User: The target is an anti-sigma factor antagonist from Streptomyces.

Target sequence: MHPGARAWQTRGTCPGPNRTGERSEDTVTQSHPAQPGPLSTSYTTADGVRVVTLCGDLDHDARNRVGDLLTPPVGDGPARTVADLTGVTFMDSSGINLLIIAYKAAAASEGWVRVAGAQAPVRRVMDMVGLDAIIRCYPTVDQALAG

Starting antibody Fv, with heavy (HC) and light (LC) chains each numbered sequentially: VH: QVQLQQSGADLVRPGASVKLSCTASGFSLTLYWMHWVKQRPEQGLEWIGRILQILDITKYAPKFQDKATLTADTSSNTAYLQLSSLTSEDTAVYYCGRQGLGASWGQGTTLTVSS VL: DIVMTQSQKLMSTSVGDRVSITCKASQIVDDRVAWYQQKPGQSPKPLIYLASNRHTGVPDRFTGSGSGTDFTLTINNVQSDDLADYFCLQYKPDSFTFGAGTKLELK

Here is the predicted structure of the unmutated complex.
Amino acid sequence: MHPGARAWQTRGTCPGPNRTGERSEDTVTQSHPAQPGPLSTSYTTADGVRVVTLCGDLDHDARNRVGDLLTPPVGDGPARTVADLTGVTFMDSSGINLLIIAYKAAAASEGWVRVAGAQAPVRRVMDMVGLDAIIRCYPTVDQALAG
Amino acid sequence: QVQLQQSGADLVRPGASVKLSCTASGFSLTLYWMHWVKQRPEQGLEWIGRILQILDITKYAPKFQDKATLTADTSSNTAYLQLSSLTSEDTAVYYCGRQGLGASWGQGTTLTVSS
Amino acid sequence: DIVMTQSQKLMSTSVGDRVSITCKASQIVDDRVAWYQQKPGQSPKPLIYLASNRHTGVPDRFTGSGSGTDFTLTINNVQSDDLADYFCLQYKPDSFTFGAGTKLELK
Repeated sequence: MHPGARAWQTRGTCPGPNRTGERSEDTVTQSHPAQPGPLSTSYTTADGVRVVTLCGDLDHDARNRVGDLLTPPVGDGPARTVADLTGVTFMDSSGINLLIIAYKAAAASEGWVRVAGAQAPVRRVMDMVGLDAIIRCYPTVDQALAG
Repeated sequence: QVQLQQSGADLVRPGASVKLSCTASGFSLTLYWMHWVKQRPEQGLEWIGRILQILDITKYAPKFQDKATLTADTSSNTAYLQLSSLTSEDTAVYYCGRQGLGASWGQGTTLTVSS
Repeated sequence: DIVMTQSQKLMSTSVGDRVSITCKASQIVDDRVAWYQQKPGQSPKPLIYLASNRHTGVPDRFTGSGSGTDFTLTINNVQSDDLADYFCLQYKPDSFTFGAGTKLELK
């Protein structure tokens, strides 16, 4: 048995938790507490857009943690989210469904969801299921922010 | 197992409307693009359109924009193709299909439009 | 509409041969091309997506290639079970169009 549970992502492509007072420049950066399993998450806010960085497998086990990150609480304006998938090497139908649900939630506030940095395996799954017709993919976060 | 079961063959008169069904088992159709395709013996395959029910988005080929209506019912896990103002040109086999992982087609429904 | 042209309507071959079925798009479709197999009395069966990726369960002897406007389905070591019609499909998000099909028969 060698599917995704045996494939470890490298740690050099994803931010880890930092609890000892470290700050990145003027951007708002929050790290979630360390979580069990291979998936790690963080987000920043840039110009009213949440940039959610995911590292690891985006599968059935990630559903409960990632859903809340991709669908922020009801607020006073359009929910605008970039899902940075640079550190995601595997995504199944559960991950696809999370993105669809996040899109629906954002559209309800006249916001949007965009994907950045999807690697070839993830991009092929998104194309095969037709998600590119509703969620646009960009090579980089900066390009996703520019639209 | 992913399966799509389509309604049985139908014989209808010109000018009528018909509603063909496609029931999914083994998955929830609401989360997948569901497609409809028309096939006549010497005309090949023609894409009619697709529906993503969870987002209430429907897309149609221009040729079918005023002929076809795609709907879906979550509670019965069934997709529908309604064809209006039937003519002999609508005589064909109609297939439904799921886009994505494990792409699957139904067995087809033969529609005959005859006086 | 983007027209998909399969110039070969009928191809005759022998078991063990290599066959190439071509499909040409009237506009650039990048790699958004799929291939389907249809046997008499059956629904179409998916073979290839994104020009070159095999669907699960499709034998390795089926190979898709091409990009832009020119696409090829190659069948290596043709088997008697490969007797069928073969259709290309372009599927850019706005509309989907099929080629007219290529019938493969064994001699």

All structures and binding effects here are computational predictions, not experimental measurements.

Give a verdict on HC Gln99Leu: tighter, looser, or the same binding?

Advisor: Looser, by prediction. HC Gln99, in CDR-H3, hydrogen-bonds to the backbone of target Met128 and rests against Val129. The leucine variant cannot be placed reliably on the target. Leucine has no polar group, which may suit it poorly to a spot beside the target's backbone.

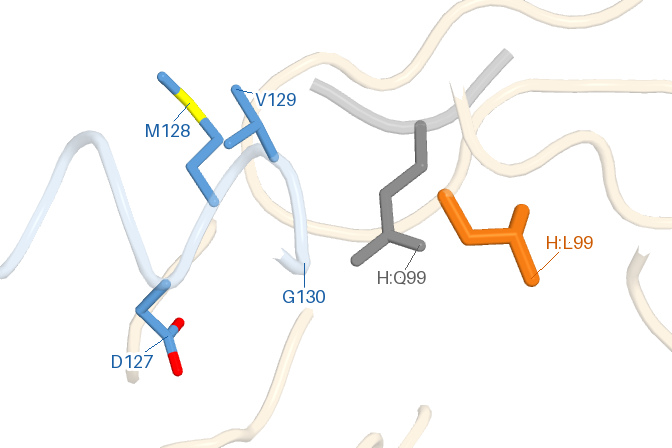
HC Gln99Leu laid onto the earlier design's pose, with the old side chain gray, the new one orange, and target Asp127, Met128, Val129 and Gly130 blue. These views use one predicted model apiece and draw its polar contacts as dashes; a bond that most other predictions lack is treated as absent in the text.

User: Rate HC Trp33Gln for its effect on binding.

Advisor: Harmful, the predictions suggest. HC Trp33, in CDR-H1, hydrogen-bonds to the backbone of target Gly130 and lies against Gly130 and Ile134. The variant has no dependable bound structure. Glutamine can also donate a hydrogen bond, but probably cannot replace the broad indole surface.

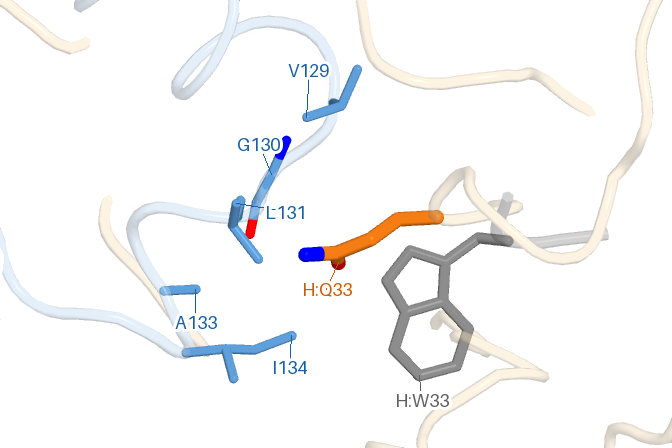
HC Trp33Gln with target Val129, Gly130, Ala133 and Ile134.

User: With HC Leu55Asn, would the binder hold the target more firmly?

Advisor: No, less firmly, as modelled. HC Leu55, in CDR-H2, nestles among target Ile100, Tyr103, Lys104 and Ile134. How the variant sits is uncertain, but a small polar amide seems a poor match for that largely hydrophobic patch.

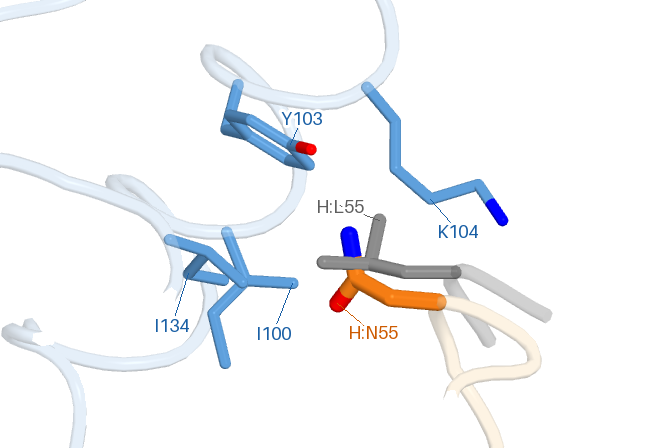
HC Leu55Asn with target Ile100, Tyr103, Lys104 and Ile134.

User: Would HC Gly100Phe be a gain or a loss for binding?

Advisor: A predicted loss. HC Gly100, in CDR-H3, only grazes target Met128 and Val129, and no convincing placement emerges with phenylalanine. The loop may lack room for a ring, or need glycine's backbone freedom.

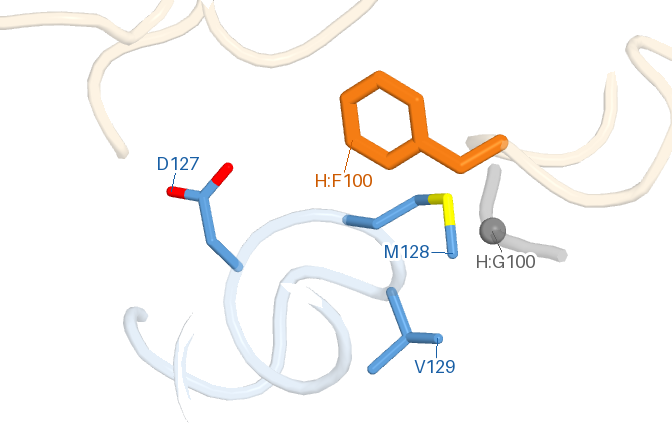
HC Gly100Phe laid onto the earlier design's pose, with target Asp127, Met128 and Val129.

User: Does the HC Leu31Ile variant hold on more tightly?

Advisor: Seemingly yes, by prediction, and it replaces the starting design as the running best. HC Leu31, in CDR-H1, touches target Asn97; isoleucine keeps that contact and adds Ile100. Branching nearer the backbone may fit this helix better. The improvement comes even though HC Gln99 loses its hydrogen bond and LC Leu50 loses contact with target Arg124.

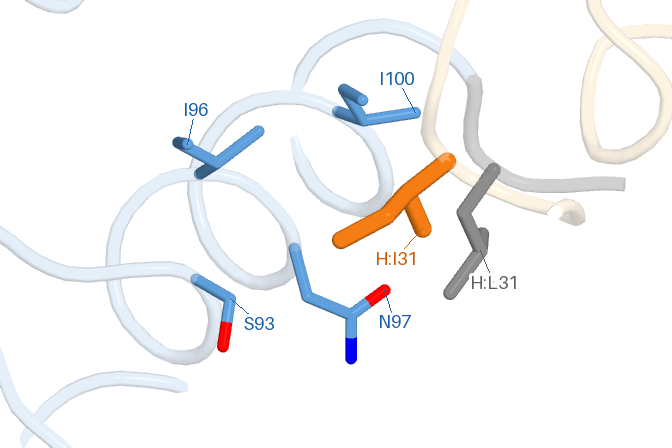
HC Leu31Ile with target Ser93, Ile96, Asn97 and Ile100.

User: What is the verdict on HC Leu101Phe: tighter, looser, or the same?

Advisor: About the same computed binding, so the mutation is not kept. HC Leu101, in CDR-H3, lies against target Val125 and Met128. Phenylalanine also reaches Val129, and LC Leu50 regains target Arg124, but the extra contacts bring no clear benefit.

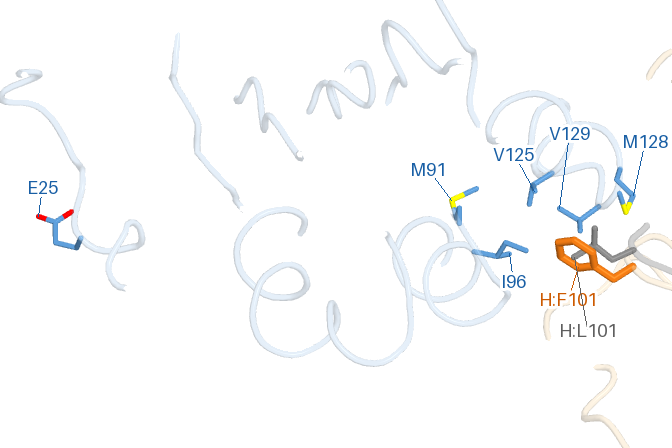
HC Leu101Phe with target Ile96, Val125, Met128 and Val129.

User: How does HC Gln99Trp rate?

Advisor: Very harmful, according to the prediction. In the running best, HC Gln99 simply leans on target Val129; with tryptophan, no trustworthy complex emerges. The hydrogen bond to target Met128 is already absent, so its loss cannot be the cause. Together with leucine's result, this suggests that the site prefers a slender polar side chain.

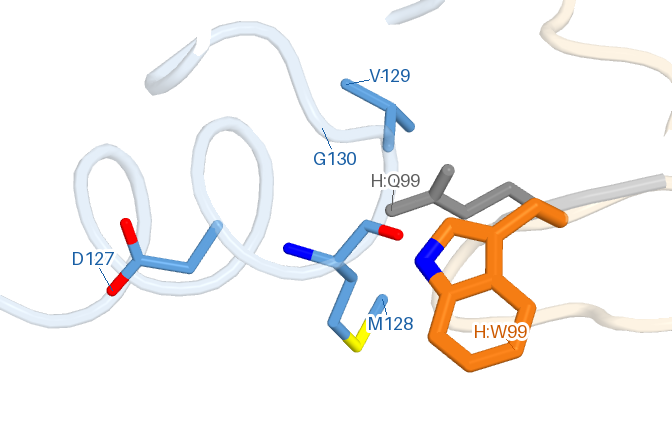
HC Gln99Trp laid onto the earlier design's pose, with target Asp127, Met128, Val129 and Gly130.

User: Would HC Tyr32Arg give a firmer hold?

Advisor: Yes, a firmer hold is predicted, and it joins HC Leu31Ile in the running best. HC Tyr32, in CDR-H1, rests on target Val129. Arginine instead lies along target Ile96 and hydrogen-bonds to Asn97 and the backbone of Ser93. Its reach and multiple donors probably suit the polar groups on that helix.

Elsewhere, HC Ile31 gains target Ile101, HC Ile54 settles against target Lys104, and LC Leu50 regains target Arg124. HC Ile54 and HC Leu55 both lose target Ile100, and HC Gly100 loses a backbone hydrogen bond with target Met128.

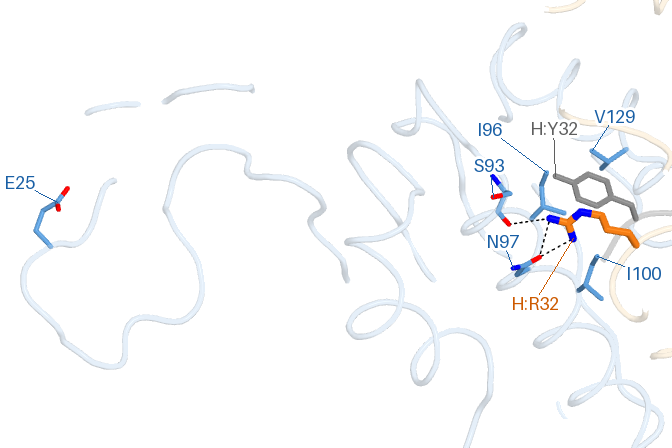
HC Tyr32Arg with target Ser93, Ile96, Asn97 and Val129.

User: Is HC Ile57His a gain or a loss?

Advisor: Neither one, as computed, so the running best stands. HC Ile57, in CDR-H2, has no consistent contact with the target, and histidine merely brushes target Tyr103. The position seems too peripheral for this swap to matter.

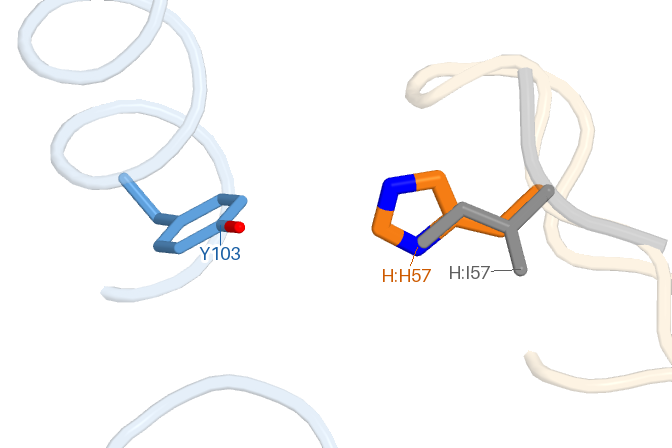
HC Ile57His with target Tyr103.

User: Does the HC Leu55Ile variant grip more tightly?

Advisor: Seemingly not; its predicted grip loosens. Both side chains touch target Tyr103, Lys104 and Ile134. However, HC Ile31 loses target Ile100 and Ile101, and HC Arg32 loses target Ile96. The altered branching may shift the binder enough to disturb CDR-H1.

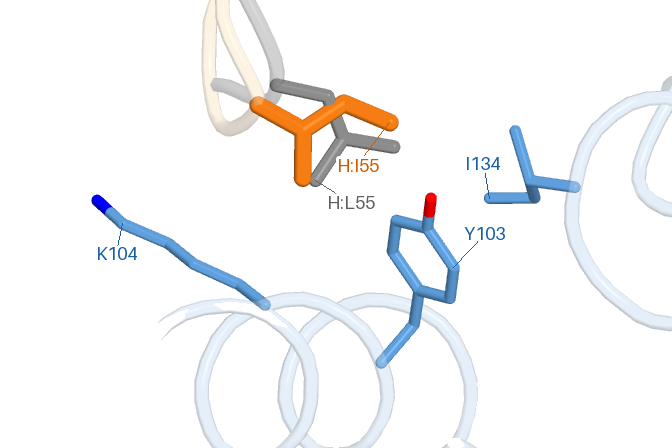
HC Leu55Ile with target Tyr103, Lys104 and Ile134.

User: Tighter, looser, or the same with HC Gly100Pro?

Advisor: Much looser, by prediction. HC Gly100 makes only glancing contact with target Met128 and Val129, and the proline variant's placement is unresolved. Proline restricts the backbone and removes its amide hydrogen. Since phenylalanine also does harm, the loop plausibly depends on glycine's smallness or flexibility.

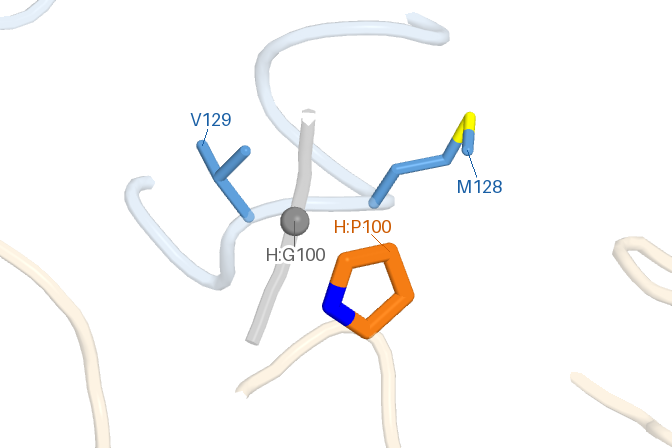
HC Gly100Pro with target Met128 and Val129.

User: Rate HC Ile31Asp as a change to binding.

Advisor: It is expected to be very harmful. HC Ile31 sits against target Asn97, Ile100 and Ile101, whereas aspartate offers only a hydrogen bond to Asn97. HC Arg32 also loses target Ser93 and Ile96, and HC Trp33 loses target Ile134. New contacts from HC Leu55 to target Ile100 and from LC Pro93 to target Ala133 do not compensate. A charge is probably costly beside the target's isoleucines.

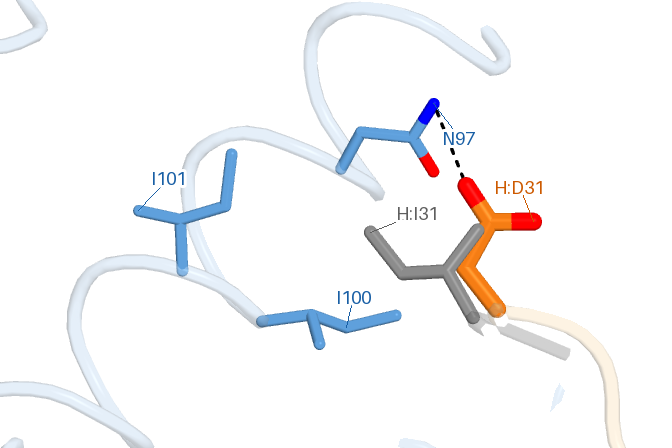
HC Ile31Asp with target Asn97, Ile100 and Ile101.

User: Would the binder hold on more firmly with HC Leu55Trp?

Advisor: No, far less firmly, as modelled. HC Leu55 fits against target Tyr103, Lys104 and Ile134, while the variant finds no well-defined binding position. Tryptophan is probably too bulky. With asparagine and isoleucine also faring worse, size and shape appear to matter alongside hydrophobicity.

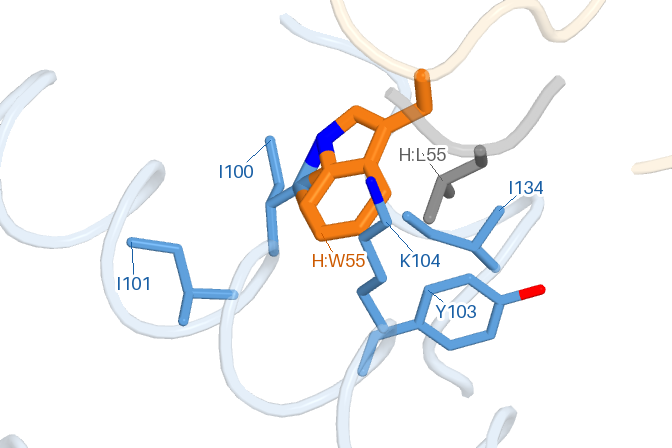
HC Leu55Trp with target Ile100, Tyr103, Lys104 and Ile134.

User: On the current running best, would HC Leu101Phe be a gain or a loss?

Advisor: A predicted gain, and it is carried forward. HC Leu101 now touches target Asp92, Ser93 and Ile96 as well as Val125 and Met128. Phenylalanine keeps these and adds Val129. HC Gly100 recovers its backbone hydrogen bond with target Met128, and LC Tyr91 meets and hydrogen-bonds to target Asp127. Packing is lost between HC Arg32 and target Ile96, and between LC Arg32 and target Asp127.

The same mutation is neutral without HC Tyr32Arg, so that arginine may seat the binder in a way that lets the ring fill space between the target's helices.

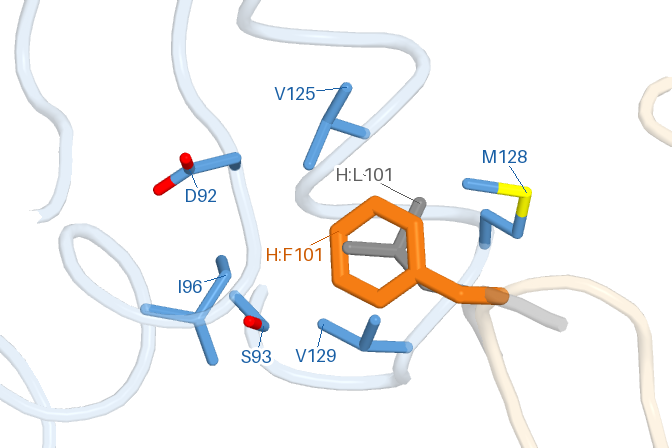
HC Leu101Phe with target Asp92, Ser93, Ile96, Val125, Met128 and Val129.

User: Which design is best overall?

Advisor: HC Leu31Ile + Tyr32Arg + Leu101Phe. It is predicted to bind far better than the start, with moderate confidence in the modelled interface.

Its sequence: VH: QVQLQQSGADLVRPGASVKLSCTASGFSLTIRWMHWVKQRPEQGLEWIGRILQILDITKYAPKFQDKATLTADTSSNTAYLQLSSLTSEDTAVYYCGRQGFGASWGQGTTLTVSS VL: DIVMTQSQKLMSTSVGDRVSITCKASQIVDDRVAWYQQKPGQSPKPLIYLASNRHTGVPDRFTGSGSGTDFTLTINNVQSDDLADYFCLQYKPDSFTFGAGTKLELK

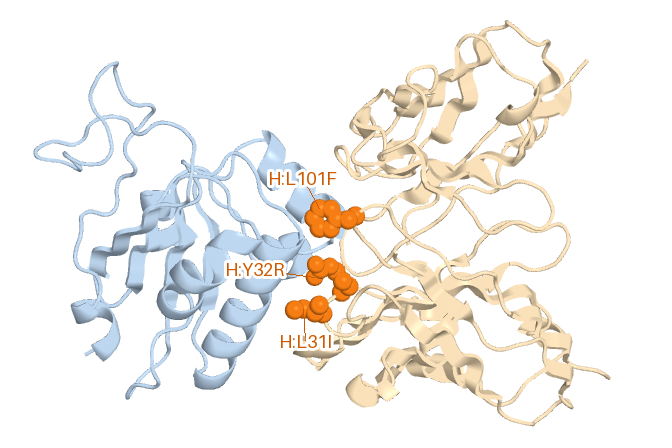
The whole final complex, with the target pale blue, the binder pale orange, and the side chains that differ from the start as orange spheres.

User: What does this target want from a binder?

Advisor: The predictions favor closely fitted hydrophobic side chains on its helices, supported by polar contacts. That means isoleucine at HC 31 against target Ile100 and Ile101, leucine at HC 55 by target Tyr103 and Ile134, and tryptophan at HC 33 over target Gly130. Arginine at HC 32 supplies hydrogen bonds to target Ser93 and Asn97, and with it present, phenylalanine is preferred at HC 101.

The light chain's preferences are untested, but LC Arg32 forms modelled salt bridges with target Asp127 and Asp132, LC Tyr91 hydrogen-bonds to target Asp127, and LC Tyr49 rests on target Met128.

The predictions argue against a negative charge at HC 31, glutamine at HC 33, a polar, bulkier or differently branched residue at HC 55, and hydrophobic replacements for HC Gln99. They also favor keeping HC Gly100 small and flexible.